# Minibinder interface review: a class I SAM-dependent methyltransferase from Verrucomicrobiota

Target sequence: MDFGLGPWFSNRAWQFLSQCAWPGEQGRRGVKWFDRVIRNWRIRKALPHLDKAKRVLDVGCGDGTLMRRLAGDDFIGVGIDPRLAKPQDVPGVQFVRGNFPDDLPACESFEVIAMLAVIEHVPEGAKPAWAVACHRLLGIGGRVVLTVPSPRVDAILAVLRFFRLADGMALEEHHGFNPGEVTPLFESAGFRLATHKTFQLGLNNLFVFTKND

Starting binder: MSKEEFKELFKEFFKNFFKNQEIFDRFAKRKKKEFIENGGDLDDPEDYIKFKKSLRKTYKLQDEIDDEIEKELFKIFGSKEKFWEKVDKFLK

All structures and binding outcomes here were predicted computationally, and none was measured.

## Helices 1 and 2 along the target surface

The first variant changed binder phenylalanine 13 to leucine and glutamate 70 to lysine. Computed against the starting design, it was strongly negative for binding. Phe13 had rested on target Trp8 and Leu201, while Glu70 hydrogen-bonded to the Leu201 backbone. Lysine cannot accept such a bond, but no reliable pose emerged to test that explanation.

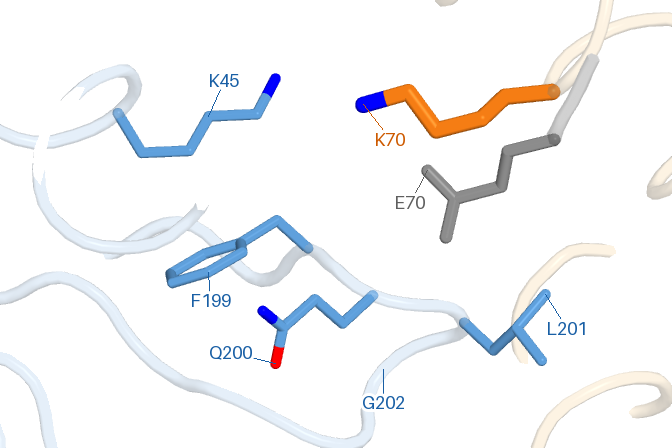
Glutamate 70 to lysine near target Phe199, Leu201 and Gly202, with the variant laid onto the earlier pose (old side chain gray, new orange, target blue). Here and below, any dashes link polar atoms that lie close in one sampled model; a bond that most other predictions lack is treated as absent in the text.

Phenylalanine 18 to lysine with lysine 57 to proline was worth a look, because it greatly improved predicted binding. In helix 1, Phe18 had lain against target Trp22, Trp33 and Phe34; lysine kept only Trp33, and binder Phe14 picked up Phe34. Position 57 in helix 2 had no stable contact before or after. The contacts did not explain so large a gain. This variant became the parent.

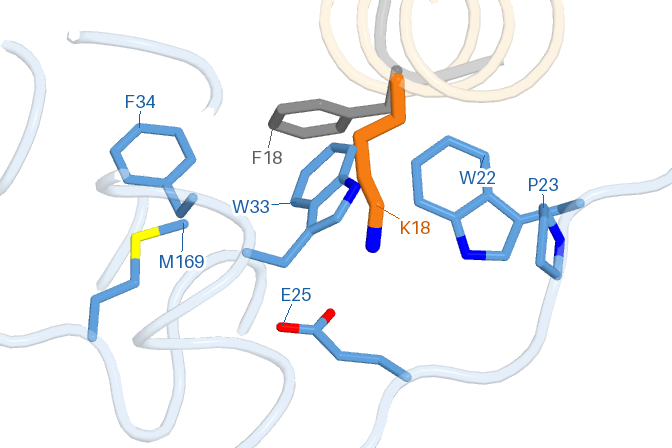
Phenylalanine 18 to lysine, beside target Trp22, Trp33 and Phe34.

According to the prediction, phenylalanine 14 to leucine with arginine 56 to methionine bound far worse than the parent. Leu14 only grazed the hydrophobic surface where the ring had met target Phe34, Leu160 and Met169. Arg56 had hydrogen-bonded to the backbone of target Arg69, Leu70 and Ala71. Methionine, which has no side-chain donor, lay against target Leu47 and Asp51 instead. Either loss could have mattered.

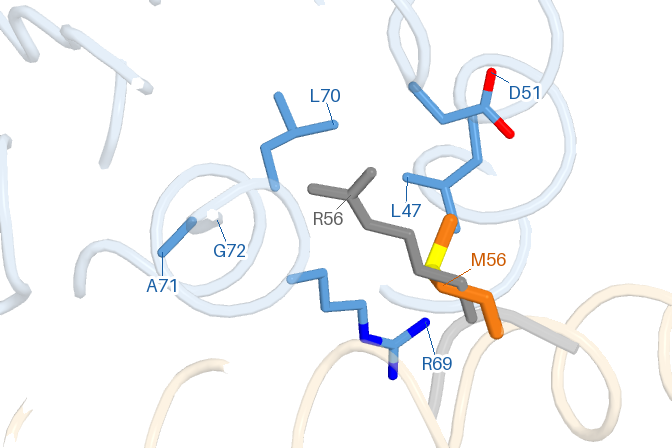
Arginine 56 to methionine, with target Leu47, Asp51 and Arg69 to Gly72.

Phenylalanine 10 to leucine, glutamine 62 to histidine and lysine 86 to tyrosine together computed as negative for binding. Phe10 had covered target Ile156, Val159 and Leu160, whereas the smaller leucine met only Phe163. His62 stayed against target Arg44 without glutamine's hydrogen bond, and position 86 remained off the interface. Thinner hydrophobic packing was one plausible cause.

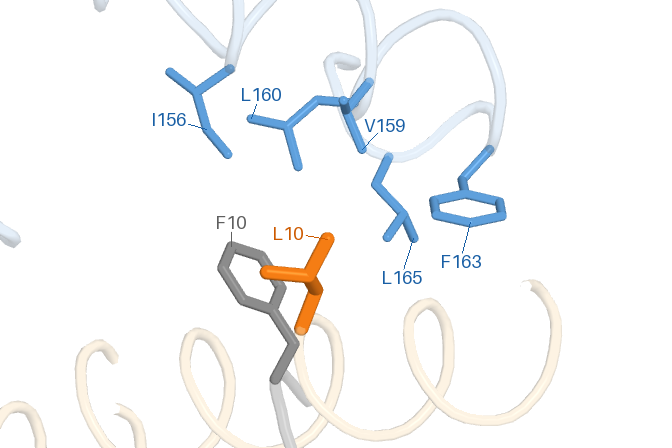
Phenylalanine 10 to leucine, among target Ile156, Val159, Leu160 and Phe163.

Lysine 11 to leucine, phenylalanine 24 to methionine and glutamine 62 to glutamate sharply impaired predicted binding. Leu11 kept target Leu165 and added Trp22. Glu62 lost the hydrogen bond to target Arg44 but formed a salt bridge with Arg69. Position 24 had no lasting contact either way. The pose moved, so the new contacts may have come at the expense of the overall fit.

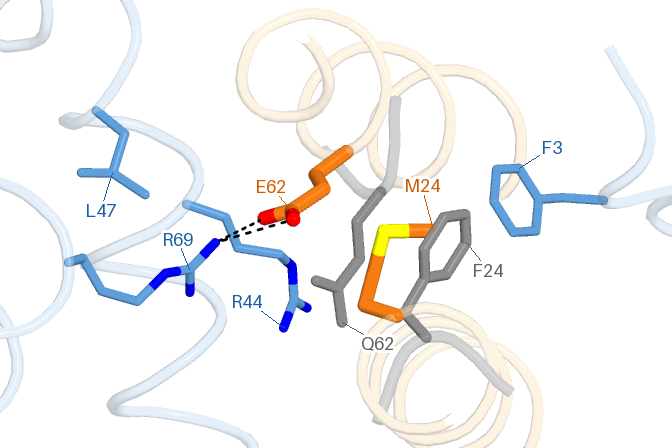
Glutamine 62 to glutamate and phenylalanine 24 to methionine, with target Phe3, Arg44 and Arg69 and the old binder laid onto the new pose.

The variant with phenylalanine 10 to leucine, glutamate 64 to proline and phenylalanine 74 to leucine was predicted to bind far worse, and its placement was uncertain. It removed rings that had met the target's Ile156 to Leu160 patch and Leu201, respectively. Glu64 had no regular target partner, but proline there could have disrupted helix 2.

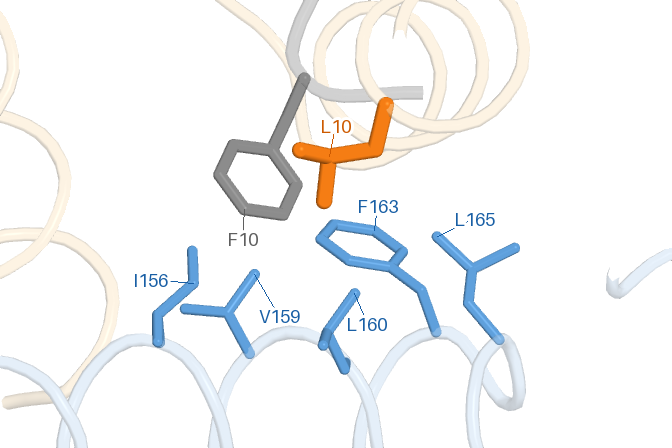
Phenylalanine 10 to leucine, with target Ile156, Val159, Leu160 and Leu165.

## Target Leu201, Arg152 and the loop around Ala71

Phenylalanine 13 to threonine, lysine 60 to arginine and leucine 73 to phenylalanine computed as positive for binding. Thr13 still touched target Leu201. Phe73 packed against that residue where leucine had scarcely reached, and binder Phe17 joined it as the pose shifted. Arg60 gained contact with target Pro48. Fuller enclosure of Leu201 may have helped, though no replacement was tested alone. All three entered the parent.

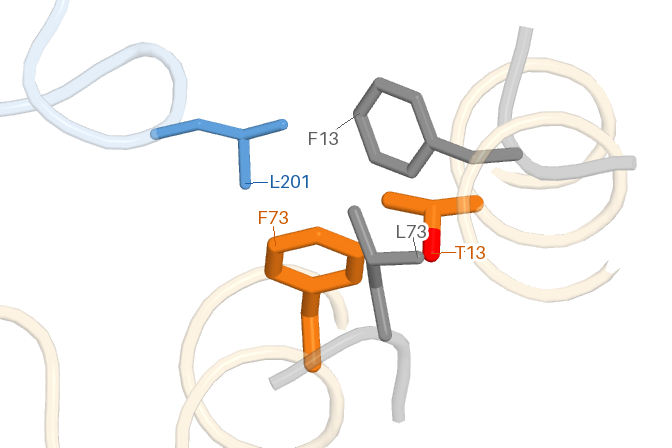
Phenylalanine 13 to threonine and leucine 73 to phenylalanine, around target Leu201.

Lysine 11 to tyrosine, phenylalanine 17 to valine and arginine 56 to valine drew attention for a large drop in predicted binding. Tyr11 kept target Leu165 but lost Trp14. The short Val17 met target Val37 and Trp41 but no longer Leu201. Val56 gave up arginine's hydrogen bonds to the target backbone at Asp51 and Arg69 to Ala71, and the pose changed. As with methionine, a nonpolar residue at 56 accompanied a steep loss, suggesting that those bonds mattered.

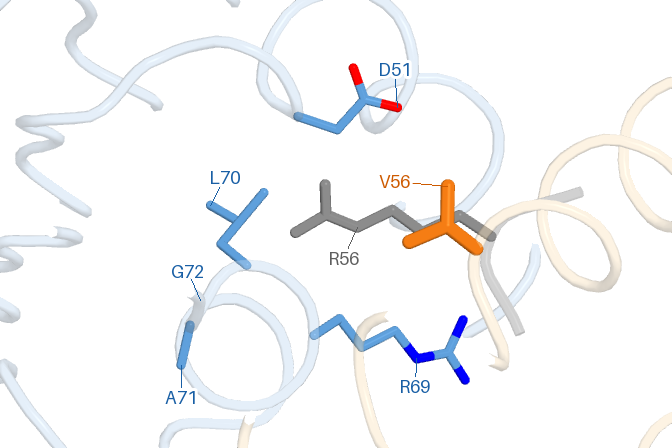
Arginine 56 to valine, facing target Asp51, Arg69, Leu70 and Ala71.

By the prediction, lysine 52 to glutamate with tryptophan 84 to aspartate bound better than the parent. Glu52 kept the contact with target Arg68 while removing a positive charge beside it. In helix 3, Asp84 traded tryptophan's packing on target Ile156 and Leu203 for a salt bridge and a backbone hydrogen bond with Arg152. Both acids plausibly suited their arginine neighbors, and both were carried forward.

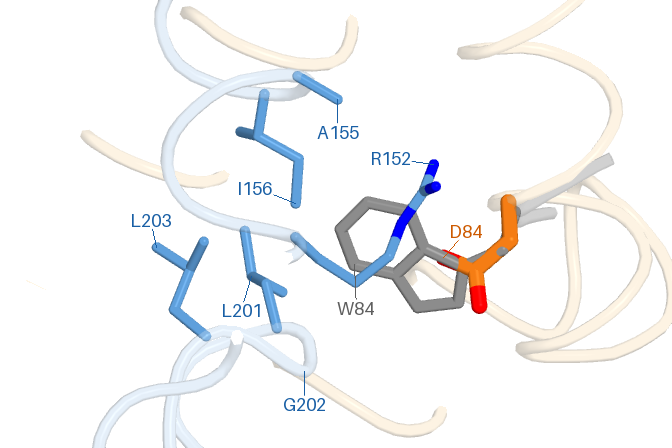
Tryptophan 84 to aspartate, near target Arg152, Ile156 and Leu203.

## Target Arg44, helix 3 and the interface edges

Glutamine 62 to histidine with phenylalanine 77 to alanine computed as flat for binding, and the parent was kept. Despite a shift in pose, histidine this time preserved both the packing and the hydrogen bond with target Arg44, which may explain the tolerance. Position 77 made no consistent contact with either side chain.

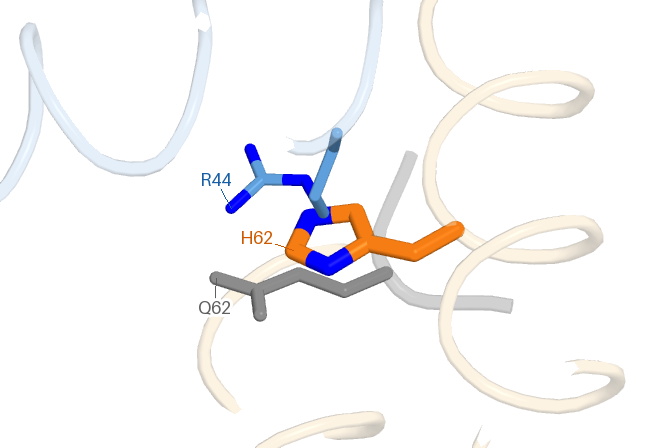
Glutamine 62 to histidine, against target Arg44.

Lysine 18 to arginine with glutamate 72 to lysine merited a look for leaving predicted binding about unchanged. Arg18 leaned on target Trp33, which lysine had only brushed, while position 72 stayed out of contact. The pose moved and binder Tyr59 lost its hydrogen bond to target Arg69, perhaps offsetting any gain. Neither replacement was kept.

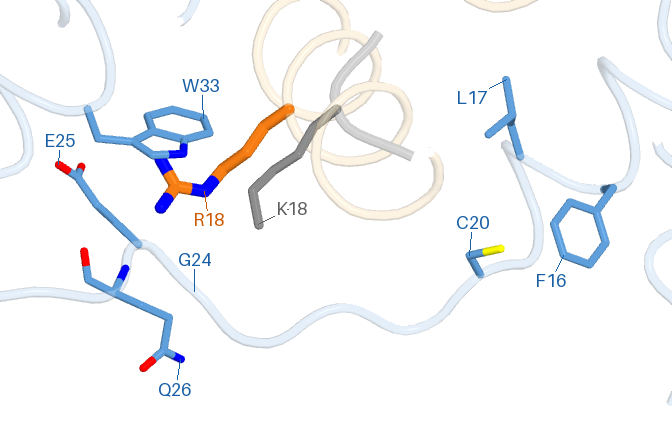
Lysine 18 to arginine, near target Cys20, Glu25 and Trp33.

The prediction put glutamine 62 to phenylalanine with leucine 91 to valine far below the parent. Phe62 could not hydrogen-bond to target Arg44 and hardly met it. Leu91 had spanned target Ala155, Ala158 and Val159, but the shorter valine reached only Ala155. Both losses probably contributed.

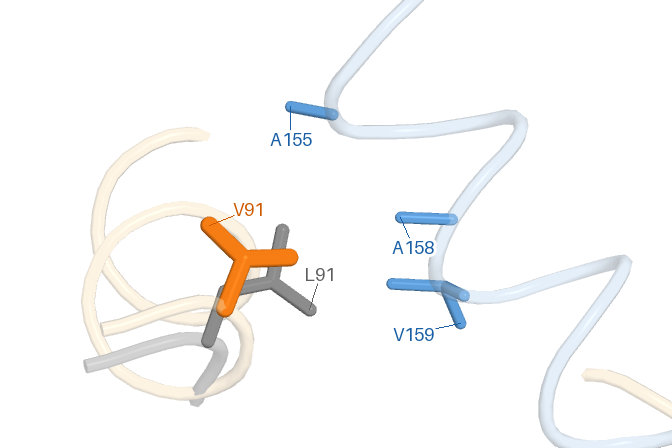
Leucine 91 to valine, over target Ala155, Ala158 and Val159.

Lysine 11 to glutamate with isoleucine 49 to lysine was neutral for computed binding and was not retained. Glu11 still lay on target Leu165, and Lys49 kept target Gly72 and Pro91 while adding Ala71. The carbon stems of these charged residues apparently supplied enough packing.

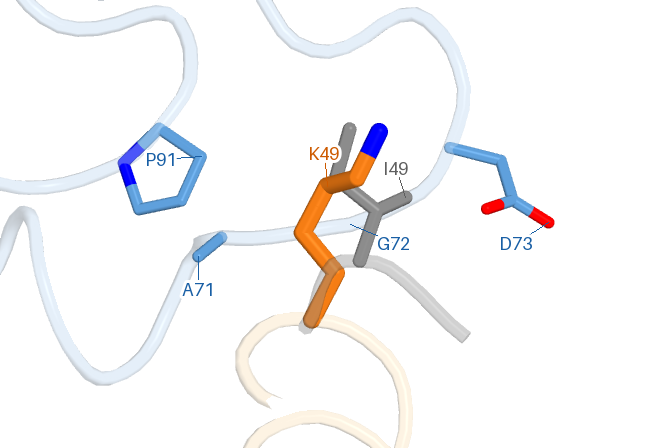
Isoleucine 49 to lysine, beside target Ala71, Gly72 and Pro91.

Glutamate 72 to alanine, aspartate 88 to serine and leucine 91 to isoleucine were notable for greatly weakening predicted binding. Position 72 again had no partner. Ser88 lost the salt bridge to target Arg152, and Ile91 kept target Ala155 and Ala158 but missed Val159, as valine had. The pose also shifted. Helix 3 seemed to need the charge, leucine's reach, or both.

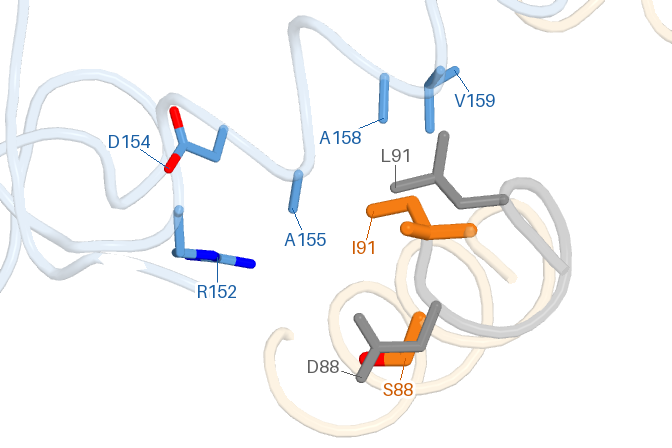
Leucine 91 to isoleucine and aspartate 88 to serine, with target Arg152, Ala155, Ala158 and Val159.

Glutamate 68 to histidine with phenylalanine 74 to leucine was predicted to bind worse than the parent. His68 kept target Phe9 and added Trp8, but Leu74 fell short of target Leu201. Losing that aromatic contact was the likelier cause, consistent with the earlier variant containing Leu74.

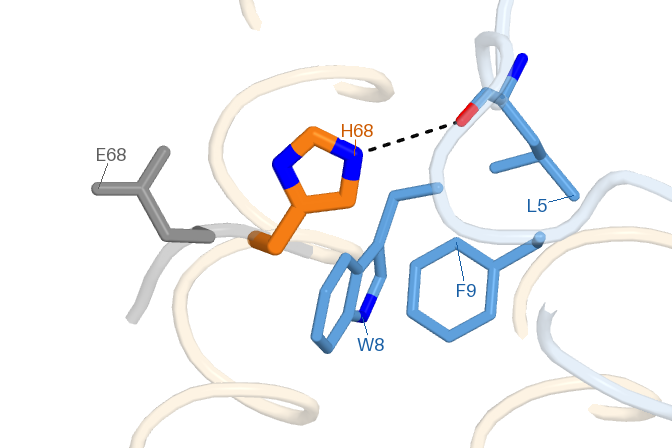
Glutamate 68 to histidine, near target Leu5, Trp8 and Phe9.

Glutamate 12 to lysine, glutamine 62 to histidine and aspartate 84 to tryptophan computed as negative for binding. In a shifted pose, Lys12 lost a marginal contact with target Trp14, and His62 maintained its bond to target Arg44. Trp84 kept the packing and backbone hydrogen bond with target Arg152 but not the salt bridge. Because His62 had been tolerated once on this parent, the result pointed toward the value of Asp84 without isolating it.

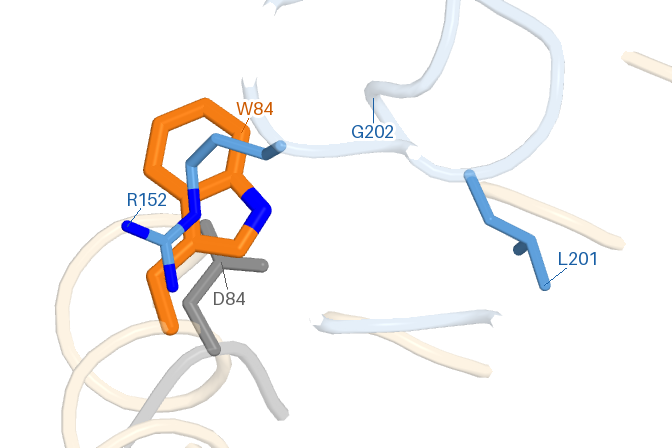
Aspartate 84 to tryptophan, with target Arg152, Leu201 and Gly202.

Arginine 60 to tryptophan with glutamine 62 to tyrosine deserved a look, because it markedly impaired predicted binding. Trp60 lay against target Pro48 and Asp51 but could not replace arginine's salt bridge to the latter. Tyr62, like phenylalanine, made little contact with target Arg44, and the pose moved. Large rings appeared to suit this charged surface poorly.

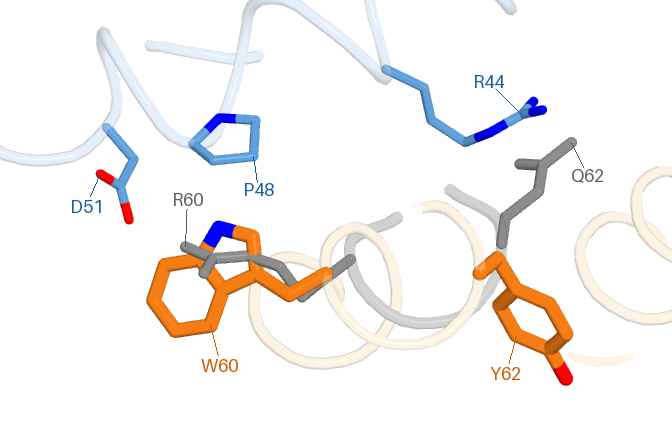
Arginine 60 to tryptophan and glutamine 62 to tyrosine, with target Arg44, Pro48 and Asp51.

## The whole interface

The best design was the parent formed when Glu52 and Asp84 joined Thr13, Lys18, Pro57, Arg60 and Phe73. It was predicted to bind far better than the starting design, with a confidently modelled interface.

Final binder: MSKEEFKELFKETFKNFKKNQEIFDRFAKRKKKEFIENGGDLDDPEDYIKFEKSLRPTYRLQDEIDDEIEKEFFKIFGSKEKFDEKVDKFLK

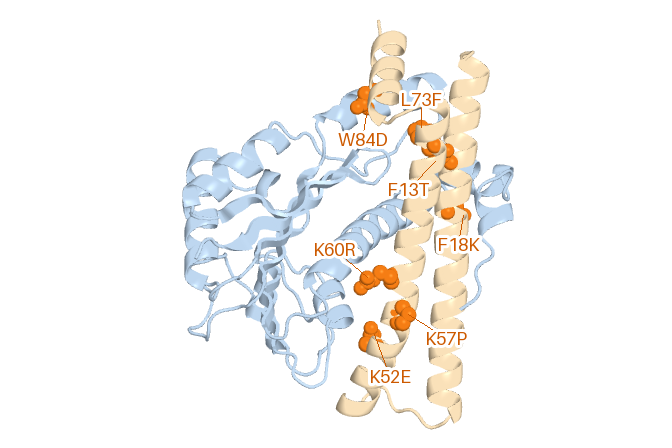
The final complex, with the target pale blue, the binder pale orange and side chains that differ from the start as orange spheres.

The predictions favored large hydrophobic side chains at two target sites. Binder Phe10, Phe14 and Leu91, alongside the untested Phe6 and Phe90, covered the target surface from Ala155 to Leu165. Binder Phe17, Phe73 and Phe74 gathered around target Leu201, whose backbone hydrogen-bonded to binder Glu70.

Elsewhere they favored matched polar groups: binder Arg56 for the target backbone at Arg69 to Ala71, Arg60 for target Asp51, and glutamine or possibly histidine at 62 for target Arg44. Acids suited binder position 52 beside target Arg68, and positions 84 and 88 beside target Arg152. Binder Asp63, Asp66 and Asp67, never varied, paired with target Arg44 and Lys45.

Since replacements always came in groups, these preferences remained inferences. The predictions argued against shrinking Phe10, Phe14, Phe17 or Phe74, placing valine or isoleucine at 91, making position 56 nonpolar, or putting large aromatics at 60 and 62. Binder positions 49, 72 and 77 appeared more forgiving.